Researcher: The starting design is a 69-residue minibinder against an N-acetyltransferase domain-containing protein from Sphingomonadaceae.

The target sequence is: MRMPAHVDFQKRPRSIETRLDDGTTICFRPIRPSDEQAIERGIRELSDHSRYLRFFSSFKSAPPSVIERLSAVDGFDHIAWGAVMTGEEGSPPSAAAHAIRDGDNSNVADLAIAVLDQYHDRGIARLLLAALILDCRTAGFTQLKFDILHRNKPAIVLVKSLGASTYSAAGIAMTYSLDVGETLSRLQAMTEPRGLADVFAAFGSA

The binder starts as: MVKFESNVKKEEFEEKKKIVEDLVEMYSKRYGEIKVKISYKDNKMYVLLFGKNKEGMELLVLFLRWVGV

The predicted pose of the binder on its target:
């Protein structure tokens, strides 16, 4: 086995605190297996439209086997990050993203991200992706794939702004490819959201 | 018919097969009956989906990829 049962997280921050450009405080942290109930609740809280675009299904809940799969993080083959609104009562979750290794010995991961509808358009997706992709680089990933329905224009705009190229086309969706190094360079060069600087500094990439 | 295959370790097969079966059941409620054949050989899982709604089966495959099956 290439990695031991326990993965060394010495380069991985335990959490990243920053502010959205509107001043709201937000915290990003790795998702843990103990977050299973929060993952299930987040899926229920998405709109039917967002579940369709993100899960390719408008069903309000996922089977227990899927929830278990989403919570099976190990920091190496399955990396996931979440965002919580620390400036709001109860620090409610607002977004999650994951990268799951595409086959043994691959440097490629399948990428997914979801932001709860009421938190759209506040820069959370870029901040969360920066944290996730920095963690992916530490784990040795060089390429990320992102399946996007053709009708999901905001997601297409986002990945293209990160330098995505077309990996393949199949029916109702396109698979986009992101080079980890190039994507991180583009994110680091962005002036908005300003919190990107905090995310990169937390990984020692400043 | 819609095909899906992925690299799956022997110890992972039953877990991933269960995910496929659960998703087939869920998608069948929305898109009409979907029948499935699942086989395993040489660290690969093979999934064949049969049904009248091709788009529903394509969405199911996208979900499988999304959760890393």
């Amino acid at each position: 086995m290439r990695m031991p049962a326990h993965v060394d997280f010495q380069k991985r921050p335990r959490s990243i605190e920053t502010r959205l450009d509107d001043g709201t405080t937000i915290c990003f942290r790795p998702i843990r297996p103990s977050d299973e109930q929060a993952i299930e609740r987040g899926i229920r809280e998405l709109s039917d439209h967002s579940r369709y675009l993100r899960f390719f299904s408008s069903f309000k809940s996922a089977p227990p086997s899927v929830i278990e799969r989403l919570s099976a993080v190990d920091g190496f083959d399955h990396i996931a990050w979440g965002a919580v609104m620390t400036g709001e009562e109860g620090s409610p979750p607002s977004a999650a993203a994951h990268a799951i290794r595409d086959g043994d010995n691959s440097n490629v991961a399948d990428l997914a991200i979801a932001v709860l509808d009421q938190y759209h358009d506040r820069g959370i997706a870029r901040l969360l992706l920066a944290a996730l992709i920095l963690d992916c680089r530490t784990a040795g990933f060089t390429q990320l794939k992102f399946d996007i329905l053709h009708r999901n224009k905001p997601a297409i705009v986002l990945v293209k702004s990160l330098g995505a190229s077309t990996y393949s086309a199949a029916g109702i969706a396109m698979t986009y490819s992101l080079d980890v190094g190039e994507t991180l360079s583009r994110l680091q060069a962005m002036t908005e959201p300003r919190g990107l600087a905090d995310v990169f500094a937390a990984f020692g990439s400043a | 018919m819609v095909k899906f295959e992925s690299n799956v370790k022997k110890e992972e097969f039953e877990e991933k097969k269960k995910i496929v079966e659960d998703l087939v059941e869920m998608y069948s409620k929305r898109y009409g009956e979907i029948k499935v054949k699942i086989s395993y050989k040489d660290n690969k899982m093979y999934v064949l989906l049969f049904g009248k709604n091709k788009e529903g089966m394509e969405l199911l495959v996208l979900f499988l990829r999304w959760v890393g099956v």

How does it sit?

Modeller: The structures are computed, and every verdict on binding is a prediction from a modelled interface, not a measurement. The binder's first helix lies along the target's Phe59, Pro63, Ser65, Val66 and Arg69. Its second helix covers the target's Phe55 and Phe56 and reaches Asp147 and Ile172. We compare each mutant with the template, the best design so far.

Researcher: The binder's Leu23, in the first helix, rests against the target's Pro63 and Val66. Would L23T be expected to raise or lower binding?

Modeller: Neither; it would likely leave binding unchanged, so the template stays. Thr23 only grazes Val66. Elsewhere, the binder's Asn7 meets the target's Gly103, and its Trp66 leaves the target's His98 side chain. Leucine's full bulk seems dispensable here.

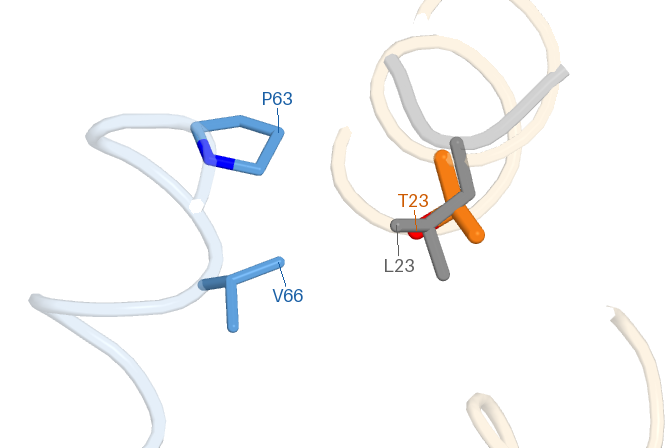
L23T beside the target's Pro63 and Val66, with the old side chain gray, the new one orange and target residues blue. Only one of the repeated predictions is pictured each time, with dashes for its possible hydrogen bonds; only those that persist from model to model count as bonds in the text.

Researcher: The binder's Glu58, in the second helix, touches the target's Ile172. If we introduce E58Q, should we expect improvement?

Modeller: No, expect no meaningful change, and we keep glutamate. Gln58 just brushes the target's Ala170 and Ile172. Glutamate has no salt bridge to the target here, which may be why its charge matters little.

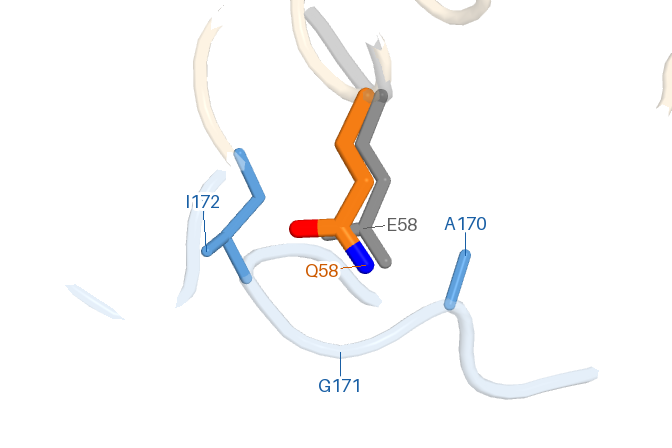
E58Q near the target's Ala170, Gly171 and Ile172.

Researcher: The binder's Ile19 lies against Ser65 and Arg69 on a target helix. Is the I19T mutant a stronger binder?

Modeller: No, it is predicted to be weaker. Thr19 keeps Arg69 but loses Ser65, and a new salt bridge from the binder's Glu15 to Arg69 does not compensate. The smaller, more polar side chain probably covers this helix less well.

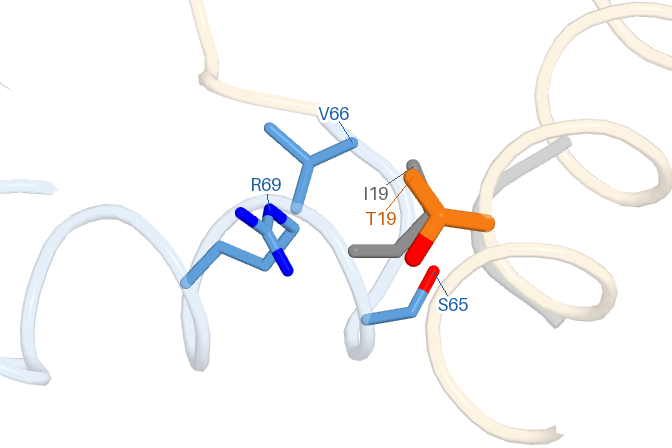
I19T with the target's Ser65, Val66 and Arg69.

Researcher: The binder's Arg65, in the second helix, forms a salt bridge with the target's Asp147 but sits near the like-charged Lys145. Would R65L make a stronger or weaker candidate?

Modeller: Far weaker, the prediction suggests. The mutant has no reliable modelled placement, so its contacts are unknown. Leucine cannot pair with aspartate, and that pairing plausibly outweighs any repulsion from Lys145.

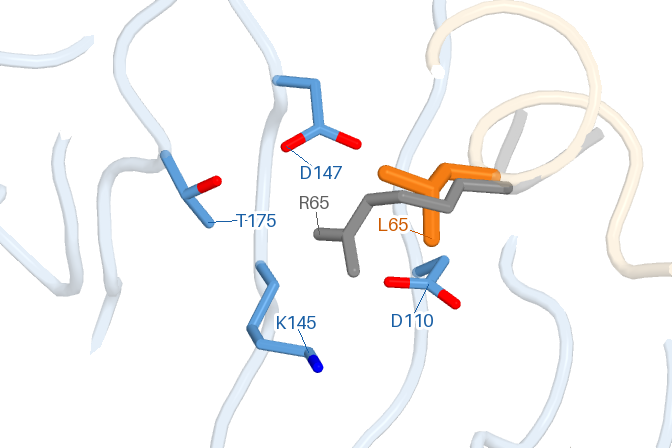
R65L laid onto the template's pose, near the target's Asp110, Lys145, Asp147 and Thr175.

Researcher: Back to the binder's Leu23, against the target's Pro63 and Val66. Does it bind better with L23Y?

Modeller: No, much worse in the prediction. Tyr23 touches Pro63 and hydrogen-bonds to the target's Ser65. However, the binder's Ile19 loses Ser65 and Arg69, and its Asp22 loses Pro63. Since threonine is tolerated, the ring is probably too bulky and displaces its neighbours.

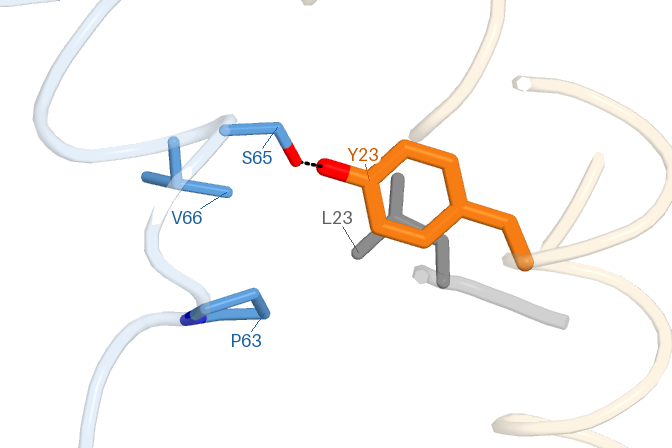
L23Y with the target's Pro63, Ser65 and Val66.

Researcher: The binder's Leu62, in the second helix, nestles among the target's Phe56, Asp147, Ile172 and Ala173. Briefly, L62A and binding?

Modeller: Predicted to impair it. Ala62 reaches only Phe56. Nearby binder residues gain contacts, including Val67 with the target's Leu70, but a methyl group likely leaves this hollow underfilled.

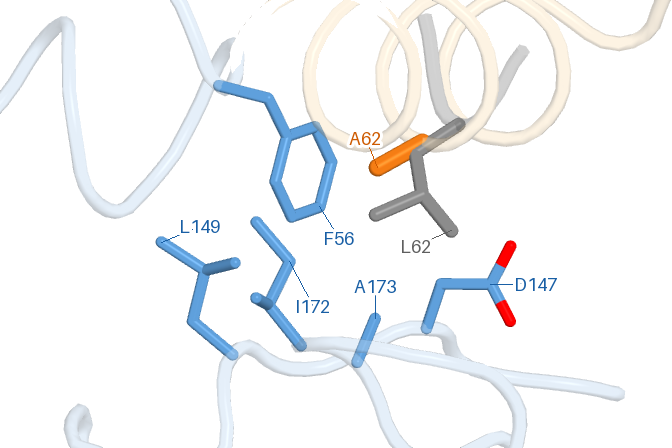
L62A amid the target's Phe56, Asp147, Leu149, Ile172 and Ala173.

Researcher: Would L23W, again replacing the leucine against the target's Pro63 and Val66, be expected to raise or lower binding?

Modeller: Lower it sharply, most likely. Trp23 retains both partners, but the binder's Ile19 again loses the target's Ser65 and Arg69. Together with tyrosine, this suggests that large rings here wedge the first helix away from the target.

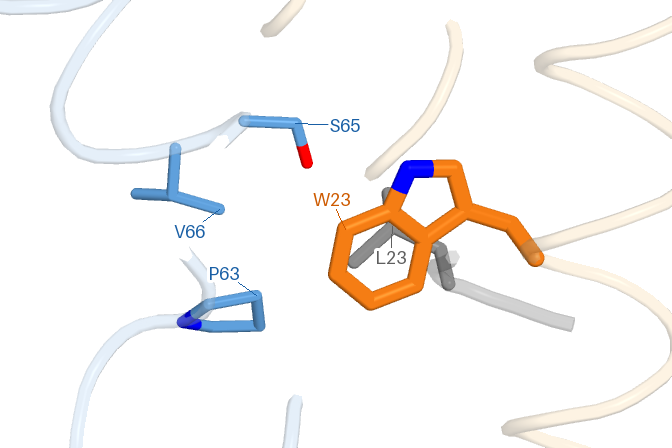
L23W with the target's Pro63, Ser65 and Val66.

Researcher: The binder's Met26, further along that helix, contacts the target's Phe59 and Pro63. Should we expect M26H to improve things?

Modeller: No, expect a steep decline. His26 keeps both contacts and adds a hydrogen bond to the backbone of the target's Ser61, so the contacts alone don't explain it. Perhaps a rigid, polar ring suits this greasy surface less than flexible methionine does.

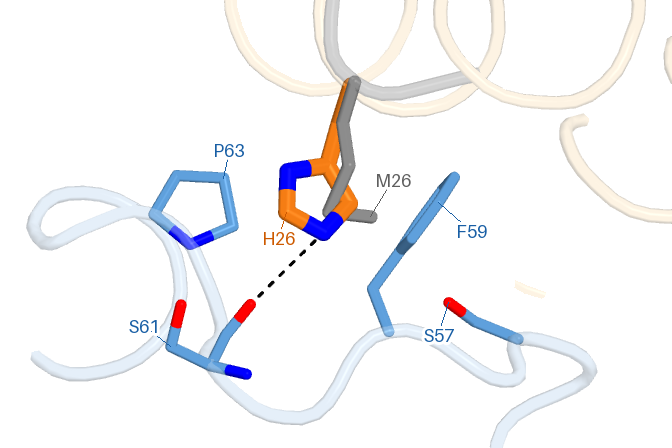
M26H near the target's Ser57, Phe59, Ser61 and Pro63.

Researcher: The binder's Gly68, just past the second helix, hydrogen-bonds through its backbone to the target's Arg69. Is the G68D mutant stronger?

Modeller: No, it is predicted to be far weaker, with no dependable bound arrangement. An acid near arginine looks attractive, but this spot may need glycine's small size or backbone freedom.

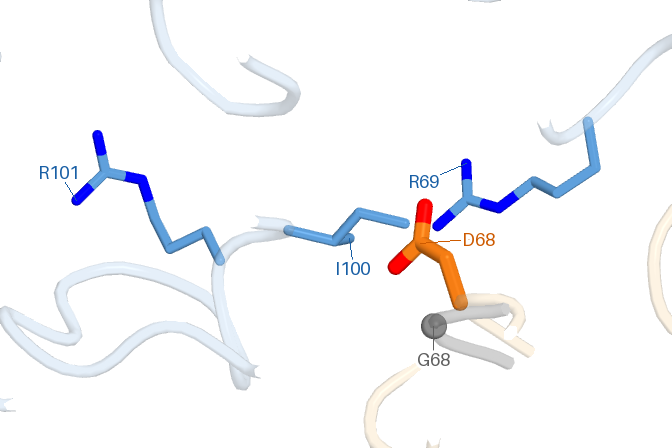
G68D laid onto the template's pose, near the target's Arg69, Ile100 and Arg101.

Researcher: Take the binder's Leu62 again, among the target's Phe56, Asp147, Ile172 and Ala173. Would L62F be a stronger or weaker candidate?

Modeller: Much weaker, it seems from the model. Phe62 lets go of Ile172, and the binder's Trp66 loses its hydrogen bonds to the target's Arg54 and His98. With alanine also worse, the hollow appears to suit leucine's size and shape.

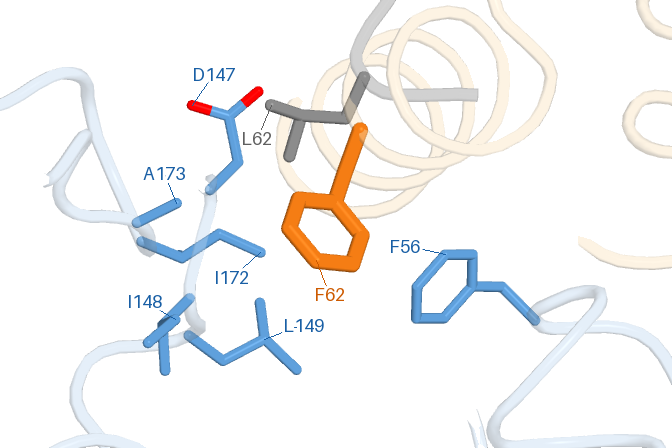
L62F amid the target's Phe56, Asp147, Ile172 and Ala173.

Researcher: The binder's Lys9, in a loop, touches the target's Asp104 and forms a salt bridge with it. Is binding better with K9H?

Modeller: No, it is predicted to be about the same, and lysine stays. His9 still touches Asp104 and hydrogen-bonds to it. A polar partner seems sufficient there.

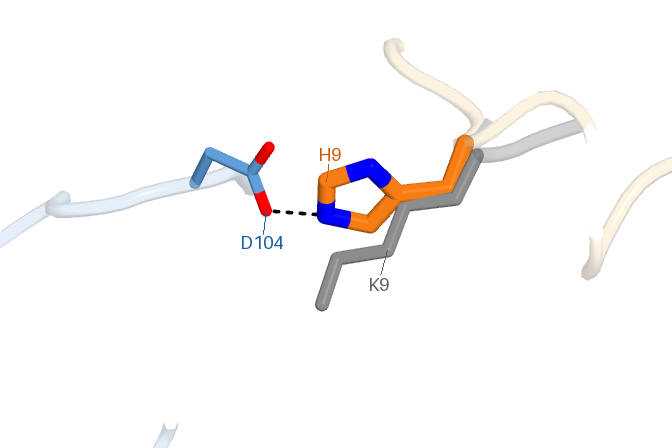
K9H beside the target's Asp104.

Researcher: The binder's Glu15, in the first helix, only skims the target's Arg69. Briefly, E15M and binding?

Modeller: Predicted to improve it, so this mutant becomes the template. Met15 also only skims Arg69, leaving the gain unexplained by contacts. Methionine might suit the arginine's hydrocarbon stem, or favor the binder's own helix.

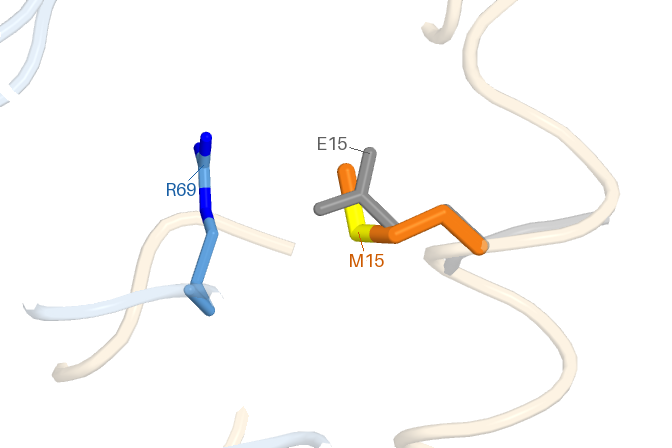
E15M beside the target's Arg69.

Researcher: The binder's Leu48, in its third strand, has no lasting contact with the target. Would L48E be expected to raise or lower binding?

Modeller: Neither; binding would likely be unchanged, and the template keeps leucine. Glu48 also stays clear of the target, which probably explains the indifference.

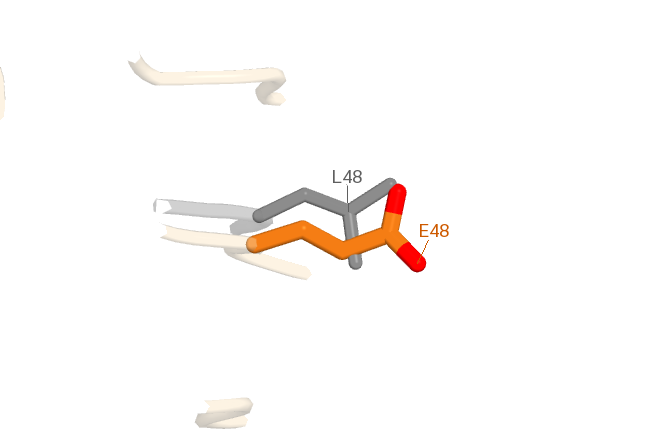
L48E, with no target residue close enough to draw.

Researcher: The binder's Val8, in a loop, also makes no consistent target contact. Should we expect V8S to improve binding?

Modeller: Yes, improvement is expected, and V8S joins E15M in the template. Ser8 has no persistent target contact either, and the binder's Leu23 loses the target's Val66. Contacts don't account for the gain; an indirect effect on the loop's shape is one possibility.

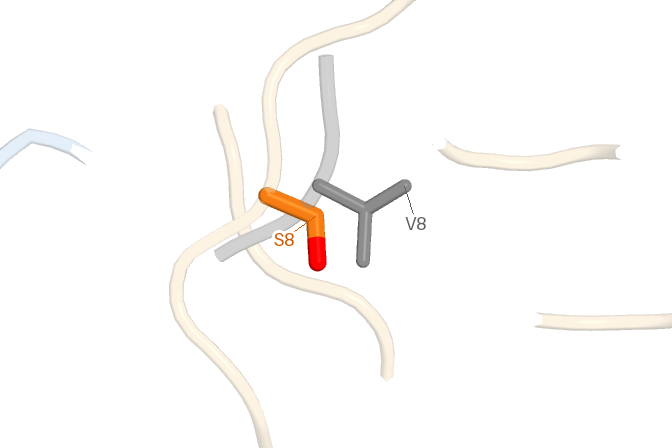
V8S, with no target residue near enough to show.

Researcher: Return to the binder's Gly68 and its backbone hydrogen bond to the target's Arg69. Is the G68Q mutant stronger?

Modeller: No, it is predicted to be far weaker, and again no trustworthy pose emerges. Neutral glutamine fares as poorly as aspartate, so charge alone is an unlikely cause. Simply adding a side chain may be the trouble.

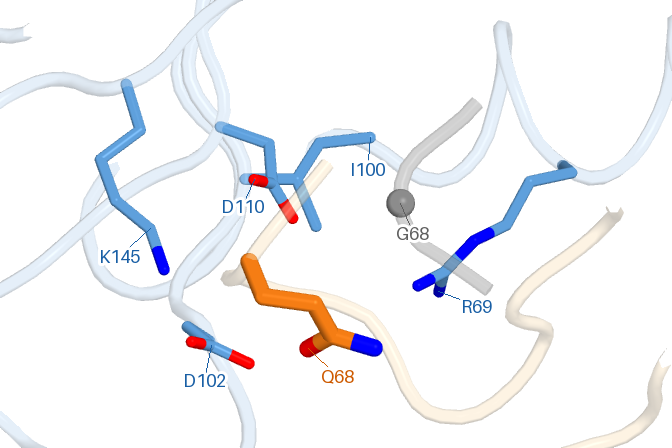
G68Q laid onto the template's pose, near the target's Arg69, Ile100, Asp102, Asp110 and Lys145.

Researcher: The binder's Trp66, in the second helix, contacts the target's Arg54, Phe55, Phe56, Leu70, His98 and Ala112. It hydrogen-bonds to Arg54's backbone and, through its own backbone, to His98. Would W66S be a stronger or weaker candidate?

Modeller: Stronger, it seems from the prediction, so the replacement is kept. Ser66 hydrogen-bonds to Arg54 through both backbone and side chain, and still touches Phe56. The binder's Phe63 gains the target's Phe59 and its Lys9 pairs with the target's Asp77, while its Leu23 loses Pro63 and its Arg30 loses Ser58. A small polar residue may let the helix settle more comfortably than tryptophan does, despite touching less.

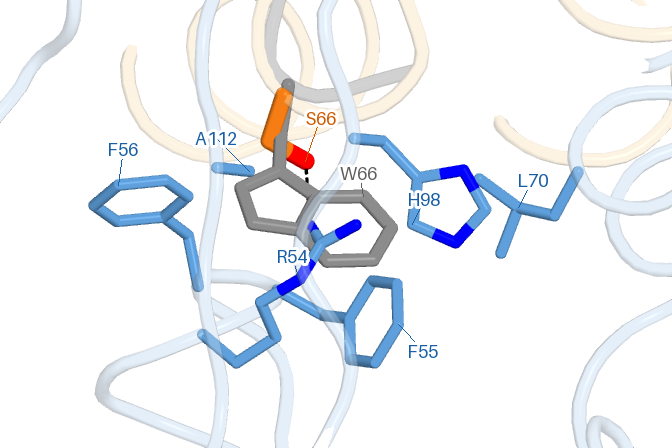
W66S with the target's Arg54, Phe55, Phe56, Leu70, His98 and Ala112.

Researcher: Which design is best overall?

Modeller: The one carrying V8S, E15M and W66S. It is predicted to bind far better than the start, with a confidently modelled interface.

Its sequence is: MVKFESNSKKEEFEMKKKIVEDLVEMYSKRYGEIKVKISYKDNKMYVLLFGKNKEGMELLVLFLRSVGV

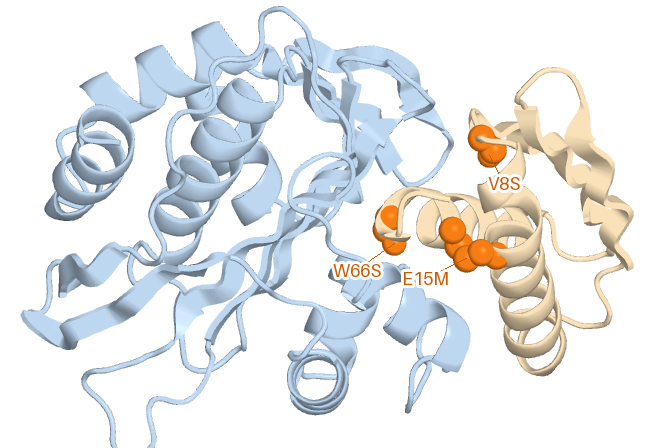
The final complex, with the target pale blue, the binder pale orange and side chains that differ from the start as orange spheres.

Researcher: What does this target want from a binder?

Modeller: The predictions favor nonpolar side chains of the right size, supported by a few polar links. On the binder's first helix, that means Ile19 against the target's Ser65 and Arg69, Met26 against Phe59 and Pro63, and Met15 beside Arg69. On the second, they favor Leu62 beside the target's Phe56 and Ala173, Arg65 paired with Asp147, and a small polar Ser66 bonded to Arg54. Glycine should follow at 68, and serine is preferred at 8 for unclear reasons. The binder's Tyr27, Leu59, Phe63 and Val67 also lie against the target, though no mutant tests them. Its positions 9, 48 and 58 tolerate the replacements tried.

The predictions argue against large rings at binder position 23, threonine at 19, histidine at 26, shrinking or enlarging Leu62, giving up Arg65's salt bridge, and adding a side chain at 68.